The target is a bacterial polyketide cyclase.

Target sequence: MIKSNRKASFPYPIDQVWKLVTDLSNQTWRSDLDRFEKVDESHFIEYTKEGIQTDFKVTKADLYKVWKLEFKNKNIQGTWIGTFQYQDGQTILDFTENVTVKNTLLKPFVWFYLRKQQKQYFRDLEKALCYLSV

Starting minibinder sequence: QEQFTEAQLERILRRFAELMMELFADDDDDDDEEDEVFGKFIRFLVRYYDGGNDEELLEEGEEILEELEALAERRRNQ

Structure prediction before any mutation:
Amino acid sequence: MIKSNRKASFPYPIDQVWKLVTDLSNQTWRSDLDRFEKVDESHFIEYTKEGIQTDFKVTKADLYKVWKLEFKNKNIQGTWIGTFQYQDGQTILDFTENVTVKNTLLKPFVWFYLRKQQKQYFRDLEKALCYLSV
Amino acid sequence: QEQFTEAQLERILRRFAELMMELFADDDDDDDEEDEVFGKFIRFLVRYYDGGNDEELLEEGEEILEELEALAERRRNQ
């Protein structure tokens, strides 16, 4: 099992941050996605620009506190947990992924992939928040 | 229904992992060349696991490793 965690603070209201993260009808702010497909209120599919297709299930949505997903594709399965806090004008996000890799030779690759993806996610999120705050 | 062998894939994956450990050991700023090569390797893996594993795909994997080796060598000289 591979764990990847990234924590960051954003000087934006928690409702704006939550909406961008959890809006299953609009994830166009994500630069790594080719397509985002909402299947129903708790199920969606992400298609990356590199061709990775991943099925997601929303398992917890505690407004402004916790957003929890389970996911799987051909090579991996895992959980994604985001916790949200608002303190001193900052929205604090703590994102954790726990991933089981089917082919153990892919473990180092998946570890680097998750770290790069989380970093890009936070960069995209900050850009989207900045744009909305005009 | 032609496939390159599991031994060939394992060699590519092991070498890729070694080079990645060298290039991405710390949490540096983005390097566009490294990100581009990493993206190529993602697409290589996607094609492999989608059932495309002919000799042309194997050659592509080897070419990506050569690119990554060149980046690692430049990193050592910095």
């Amino acid at each position: 099992m591979i764990k990847s965690n990234r924590k960051a603070s954003f000087p934006y209201p928690i409702d704006q941050v939550w909406k961008l993260v959890t809006d299953l009808s609009n994830q166009t702010w994500r630069s790594d996605l080719d397509r985002f497909e909402k299947v129903d209120e708790s199920h969606f599919i992400e298609y990356t620009k590199e061709g990775i297709q991943t099925d997601f299930k929303v398992t917890k949505a505690d407004l402004y506190k916790v957003w929890k997903l389970e996911f799987k594709n051909k090579n991996i399965q895992g959980t994604w947990i985001g916790t949200f806090q608002y303190q001193d004008g900052q929205t604090i996000l703590d994102f954790t992924e726990n991933v089981t890799v089917k082919n153990t030779l892919l473990k180092p690759f998946v570890w680097f992939y998750l770290r790069k993806q989380q970093k890009q996610y936070f960069r995209d999120l900050e850009k989207a928040l900045c744009y909305l705050s005009v | 229904q032609e496939q390159f062998t599991e031994a060939q894939l394992e060699r590519i994956l092991r070498r890729f992992a070694e080079l990645m450990m060298e290039l991405f050991a710390d949490d540096d700023d983005d390097d566009d060349e490294e990100d581009e090569v990493f993206g190529k390797f993602i697409r290589f893996l996607v094609r492999y696991y989608d059932g495309g594993n002919d000799e042309e795909l194997l050659e592509e994997g080897e070419e990506i490793l050569e690119e990554l080796e060149a980046l690692a060598e430049r990193r050592r000289n910095q």

Every structure and every change in binding described here is computed, and none has been measured.

## Variant 1

R14N/A17G/D28M/D50Q is expected to weaken binding severely. In the starting design, R14 and A17 on the first helix rest against target L105 and P108, D28 in the loop grazes target K119, and D50 forms a salt bridge with target K74. The variant cannot be placed reliably, so its contacts are unknown. Glycine may both remove packing and loosen the helix, but the four replacements cannot be separated. The starting sequence remains the working design.

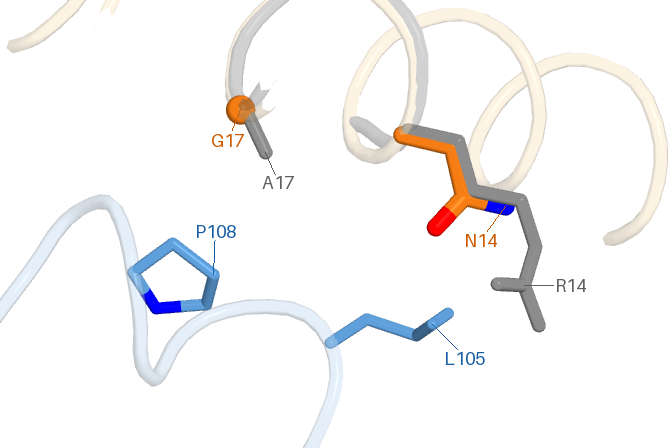
A17G and R14N near target L105 and P108, laid onto the earlier pose, with old side chains gray, new ones orange and target residues blue. Here and below, any dashes link polar atoms that lie close in one sampled model; a bond that most other predictions lack is treated as absent in the text.

## Variant 2

M20F/V37A/Y49T/L65F is predicted to strengthen the complex. On the first helix, M20 touches target F112, whereas F20 reaches target F109 as well. Binder L13 and A17 also pick up F109 as F38 and I42 release it, and A25 gains a backbone hydrogen bond to target R115.

On the second helix, T49 still lies against target N75 but gives up the tyrosine's packing on L106 and hydrogen bonds to K74 and N103. Positions 37 and 65 make no lasting target contact. Added aromatic packing is a plausible source of the gain, though it is not isolated. All four replacements enter the working design.

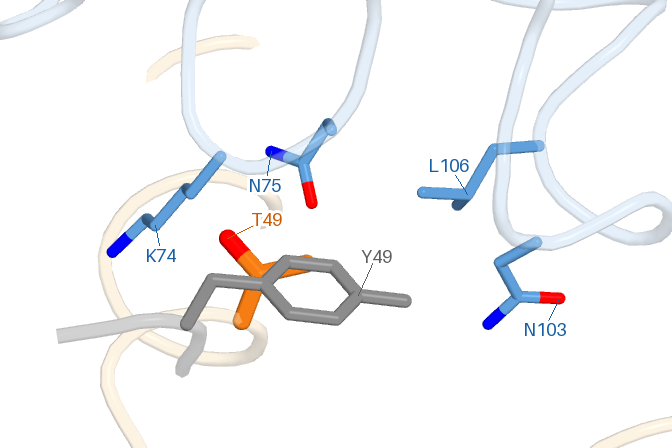
Y49T with target K74, N75, N103 and L106.

## Variant 3

For M21A/F38S, the predicted binding outlook is negative. A21 no longer reaches target F112. On the second helix, F38 lies across target F112, Y113 and K116, while serine keeps F112 and hydrogen bonds to K116 but leaves Y113. The loop's salt bridges also rearrange. Both replacements remove nonpolar surface, which the new polar contacts apparently cannot repay, and neither is kept.

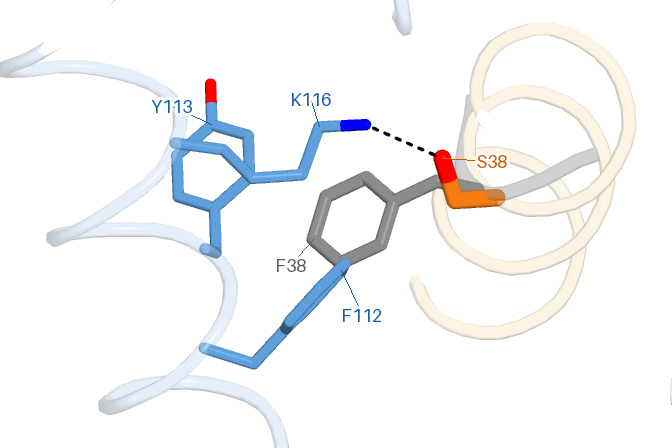
F38S with target F112, Y113 and K116.

## Variant 4

F20M/D50N is expected to weaken binding. The restored methionine still touches target F109 and F112, though a flexible chain may fit these rings less well than phenylalanine. N50 turns the salt bridge with target K74 into a hydrogen bond. Elsewhere, binder D30 loses target R123, and binder L45 loses target L106. This pair alone cannot show which replacement is responsible, and the working design stands.

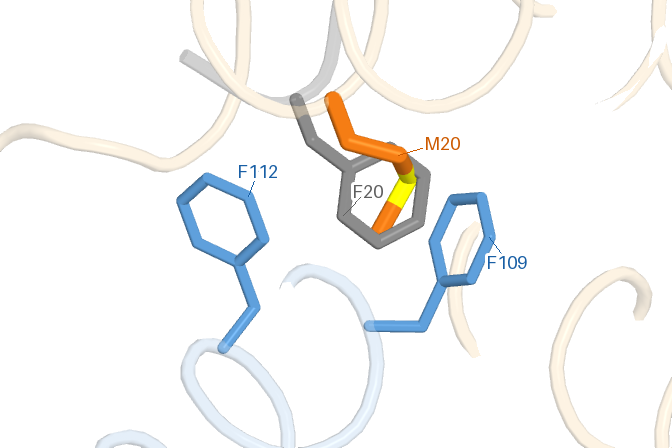
F20M with target F109 and F112.

## Variant 5

L13K/F24Y is predicted to weaken the complex greatly. In the working design, L13 sits against target L105 and F109, and F24 against target F112. The variant has no dependable pose. Lysine would bring a charge into a greasy patch, and tyrosine adds a hydroxyl that needs water or a partner, so either could be costly. Both are dropped.

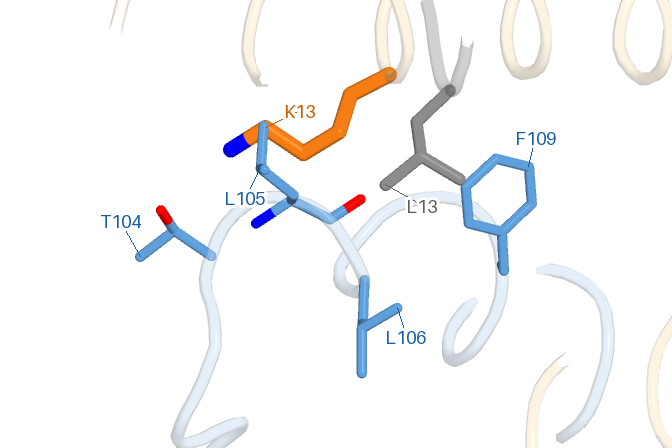
L13K laid onto the earlier pose, with target T104, L105, L106 and F109.

## Variant 6

The computed binding outlook for F16L/M21V/F38M/V46N is strongly negative. L16 still meets target F109, but V21 loses target F112, and M38 only brushes it, without the phenylalanine's contacts to Y113 and K116. N46 trades packing on target G51 and I52 for a hydrogen bond to the G51 backbone. Thinner hydrophobic packing along both helices probably explains the loss. Nothing is carried forward.

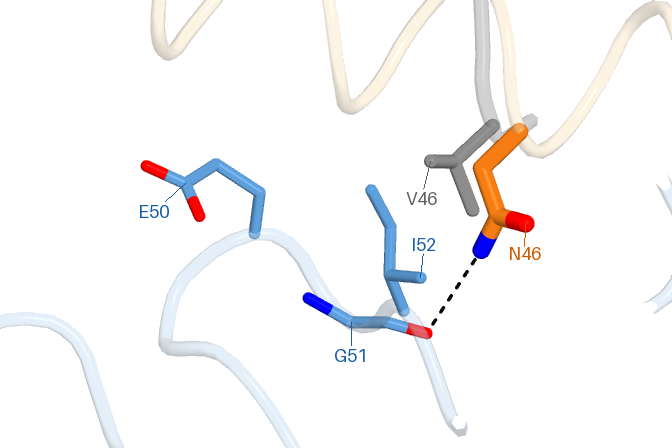
V46N with target E50, G51 and I52.

## Variant 7

D30E/D50E is expected to leave binding about as it is. Each replacement keeps the charge and adds a methylene. In the loop, E30 pairs with target K119 as well as R123, while the glutamate at binder position 50 slips out of the salt bridge with target K74. The gain and loss may cancel, or both may matter little. The working design keeps its aspartates.

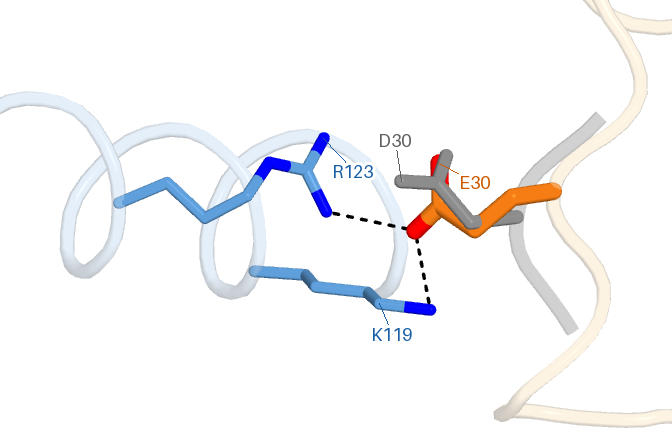
D30E with target K119 and R123.

## Variant 8

R43Q/L45M is predicted to weaken the complex. Q43 leans on target E50 as the arginine does, though without a positive charge beside that acid. L45 nestles against target L106 and F109, whereas M45 hardly reaches L106. Branched leucine may fill this spot better, but the lost charge could also contribute. Neither replacement is retained.

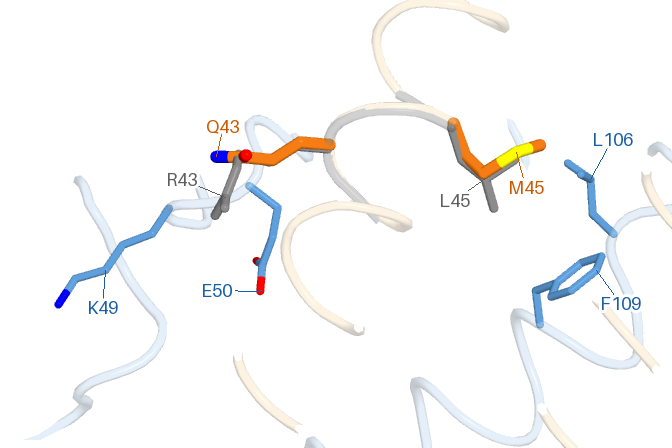
R43Q and L45M with target K49, E50, L106 and F109.

## Variant 9

For F24Y/L45Y, the modelled binding outlook is much poorer. Y24 stays on target F112. Y45 keeps target L106 but exchanges F109 for N75, while its binder neighbours V46 and T49 lose target I52 and N75, respectively. The backbone hydrogen bond from A25 to target R115 also goes. The larger ring may crowd the end of the second helix, and the hydroxyl at 24 may carry its own cost. The variant is set aside.

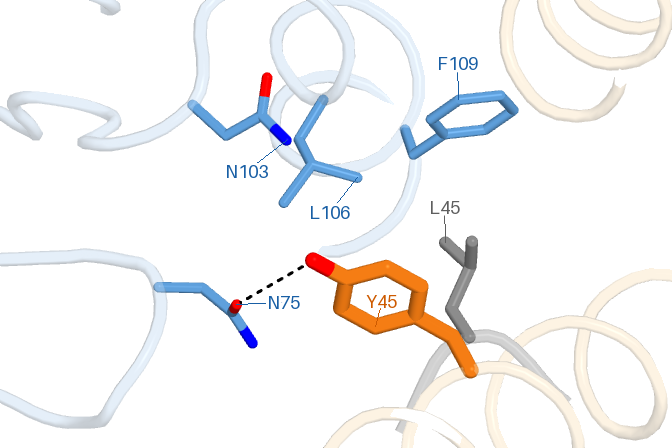
L45Y with target N75, N103, L106 and F109.

## Variant 10

F38E/V46L is expected to weaken binding sharply. E38 makes a salt bridge with target K116 but abandons F112 and Y113. L46 holds target I52 and loses G51, and A25 loses its backbone hydrogen bond to target R115. Even with T49 now touching target L106, an ion pair seems a poor substitute for covering aromatic surface. The working design is unchanged.

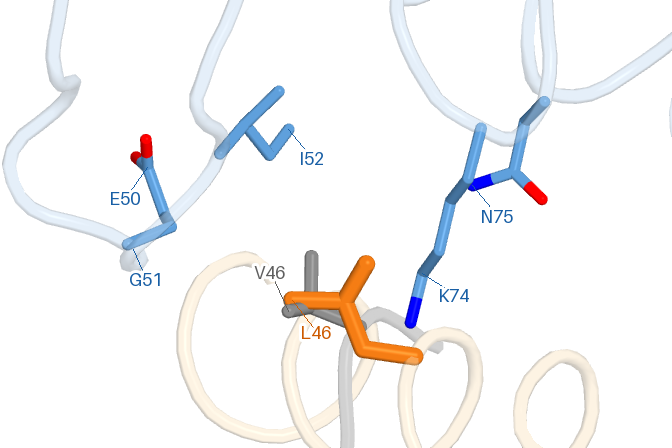
V46L with target E50, G51, I52, K74 and N75.

## Variant 11

L13I/F38Q/R43E/L45M is predicted to give a far weaker complex. No trustworthy pose emerges, so only the old contacts offer clues. L13 and L45 both pack against target F109, F38 covers target F112, Y113 and K116, and R43 lies beside target E50. The variant plausibly disturbs much of this packing while putting like charges together. It goes no further.

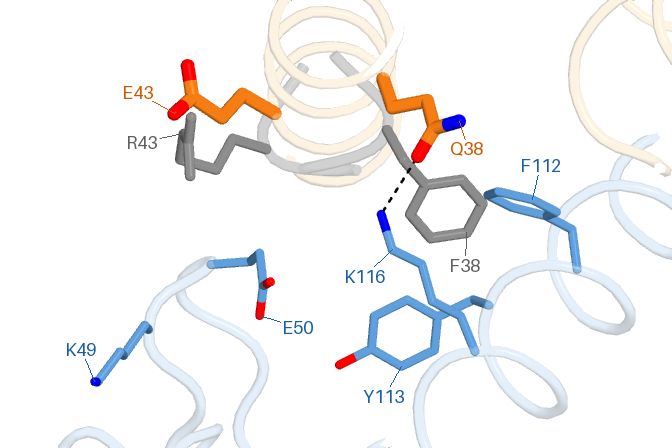
F38Q and R43E with target K49, E50, F112, Y113 and K116.

## Variant 12

The predicted binding outlook for F24Y/F41L is strongly negative. Y24 still meets target F112 and L41 still meets target F109, but farther along the second helix, L45 and V46 lose target L106 and I52. These modest changes do not fully explain so large a drop. F24Y has now appeared in three very poor variants, which casts suspicion on its hydroxyl, although it never appears alone. Both phenylalanines stay.

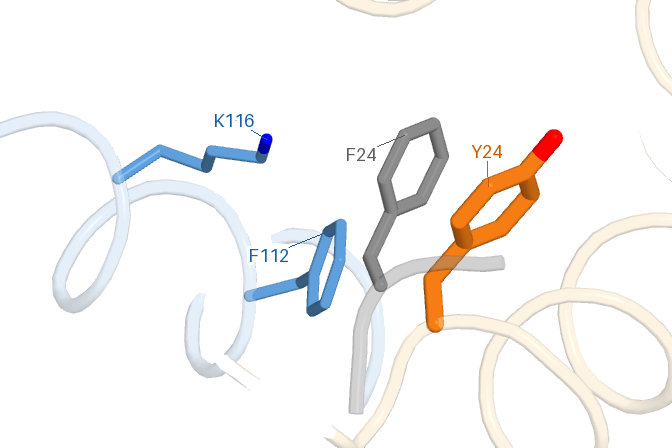
F24Y with target F112 and K116.

## Variant 13

D35N/G39S is expected to improve binding. Early in the second helix, N35 replaces a salt bridge to target K116 with a hydrogen bond. S39 hydrogen bonds to target E50, which the glycine scarcely touches. In the loop, D26 gains a backbone hydrogen bond to target R115 and D29 takes over target R123 from D30, while binder V46 loses target I52.

Serine may help both by supplying a polar partner and by making the helix less flexible, though its share cannot be separated from that of N35. Both join the working design.

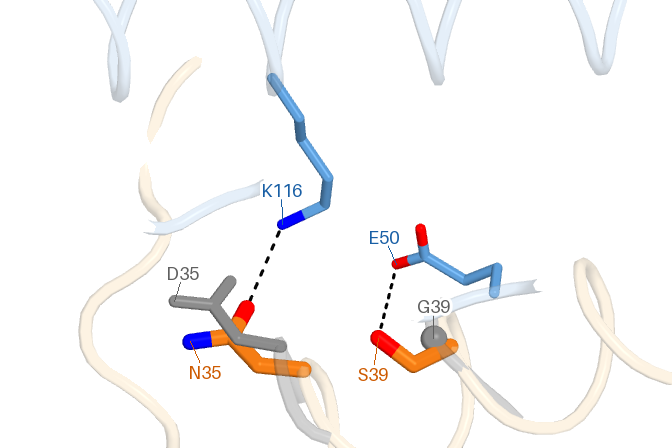
D35N and G39S with target E50 and K116.

## Variant 14

E10L/A25R/F38V/F41A is predicted to weaken the complex drastically. In the working design, E10 rests on target L105, A25 makes a backbone hydrogen bond to target R115, and F38 and F41 together cover target F109, F112, Y113 and K116. The variant finds no convincing placement. Removing two central rings is the likeliest cause, but the other replacements cannot be cleared. None is adopted.

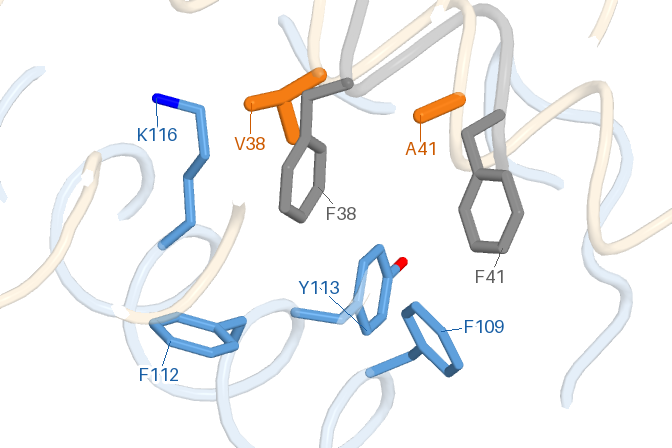
F38V and F41A with target F109, F112, Y113 and K116.

## Variant 15

For F20Y/F38M, the computed binding outlook is far worse. Y20 keeps target F112 but loses F109, and M38 has no persistent contact with the target. Binder residues 24 to 26 also lose their backbone hydrogen bonds to target R115, although D30 regains target R123. Hydrophobicity alone seems insufficient at 38, and a hydroxyl may be awkward at 20. The working design keeps both phenylalanines.

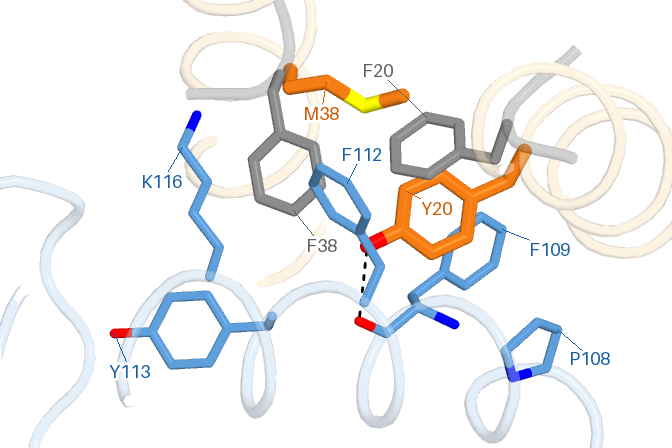
F20Y and F38M with target P108, F109, F112, Y113 and K116.

## Variant 16

E10L/D29Q/F41Y/I42Q is expected to weaken binding. L10 only skims target L105, and Q29 forfeits the salt bridges to target K119 and R123. Y41 stays on target F109, while Q42 keeps target E50 and Y113 and trades I52 for F109. On the first helix, L13 and F16 come away from the target as F20 and M21 gain target P108. This suggests a shifted helix as well as lost charge pairing, and the variant is not kept.

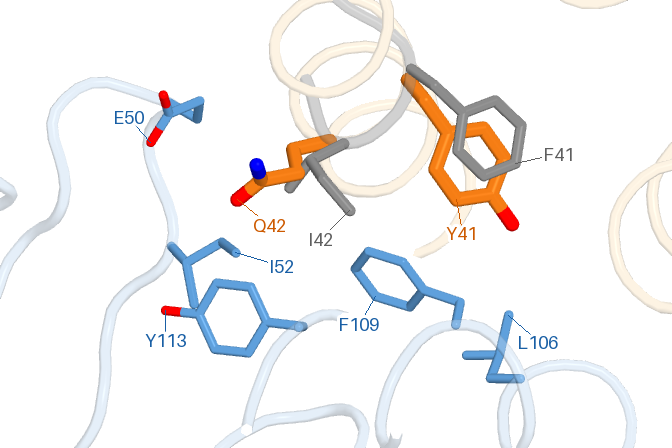
I42Q and F41Y with target E50, I52, L106, F109 and Y113.

## Variant 17

E10D/F38N is predicted to make the complex much weaker. D10 preserves the contact with target L105, but N38 leaves target F112 and Y113 and only grazes K116. Binder D26 and L45 also lose their holds on target R115 and L106. The missing ring is the more probable cause, in line with every earlier replacement at 38. The working design stands.

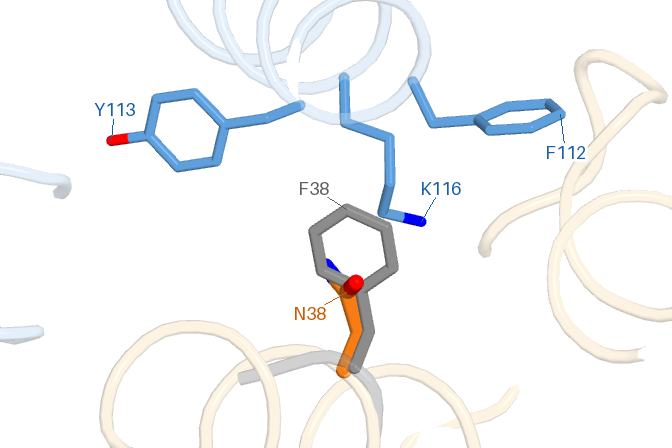
F38N with target F112, Y113 and K116.

## Variant 18

The predicted binding outlook for I12L/D50N is positive. Position 12 has no regular target contact with either side chain, though leucine generally suits a helix better. N50 hydrogen bonds to target K74 in place of the salt bridge, and neighbouring T49 gains packing on target L106. The contacts do not settle which replacement helps. D50N also appears in variant 4, so the loss there more plausibly comes from F20M, although the backgrounds differ. I12L and D50N are both carried forward.

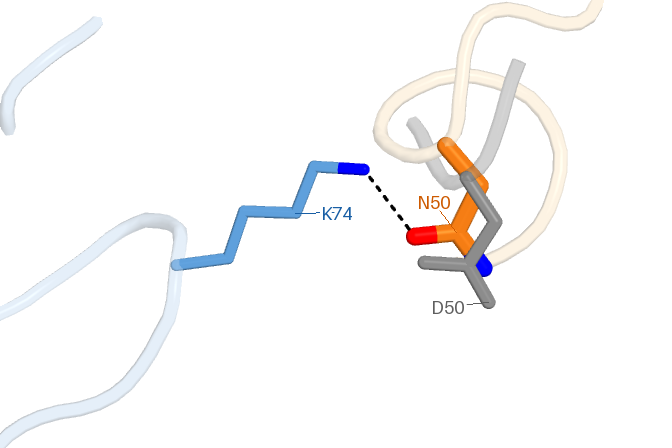
D50N with target K74.

## The final design

Variant 18 is the best design overall. It carries I12L/M20F/D35N/V37A/G39S/Y49T/D50N/L65F, has a confidently modelled interface, and is predicted to bind far better than the start.

Final sequence: QEQFTEAQLERLLRRFAELFMELFADDDDDDDEENEAFSKFIRFLVRYTNGGNDEELLEEGEEIFEELEALAERRRNQ

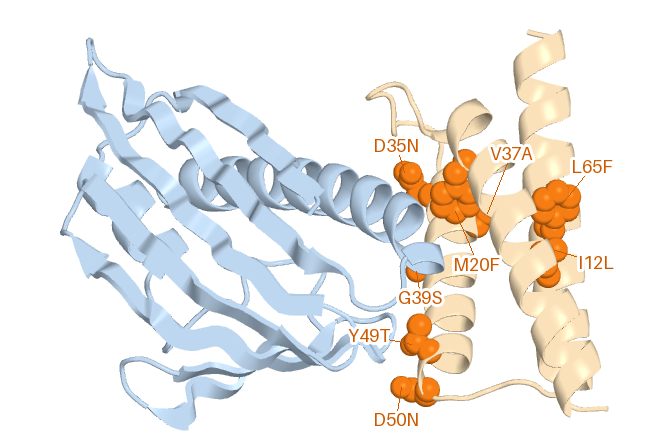
The whole final complex, with the target pale blue, the binder pale orange and side chains that differ from the start as orange spheres.

## What this target wants

The predictions favor two helices that cover the target's hydrophobic stretch of L105, L106, P108, F109, F112 and Y113. Binder F20, F24, F38 and F41 form the aromatic centre, supported by nonpolar L13, F16, A17, M21, I42, L45 and V46. Because replacements always come in groups, each preference is an inference. The best supported is phenylalanine at 38, since every variant that replaces it fares worse.

Around the rim, the predictions favor an acidic loop, with binder D27 and D29 facing target R6, R115, K119 and R123. Neutral hydrogen bonding side chains suit the edges of the second helix: N35, S39, T49 and N50 meet target K116, E50, N75 and K74, respectively. Salt bridges at 35 and 50 appear dispensable.

The changes to avoid, by these predictions, are shrinking the binder's central side chains, putting charges or amides among them, substituting tyrosine for the interface phenylalanines, and replacing L45 with a longer or bulkier residue. New polar contacts are favored where they leave the hydrophobic centre intact.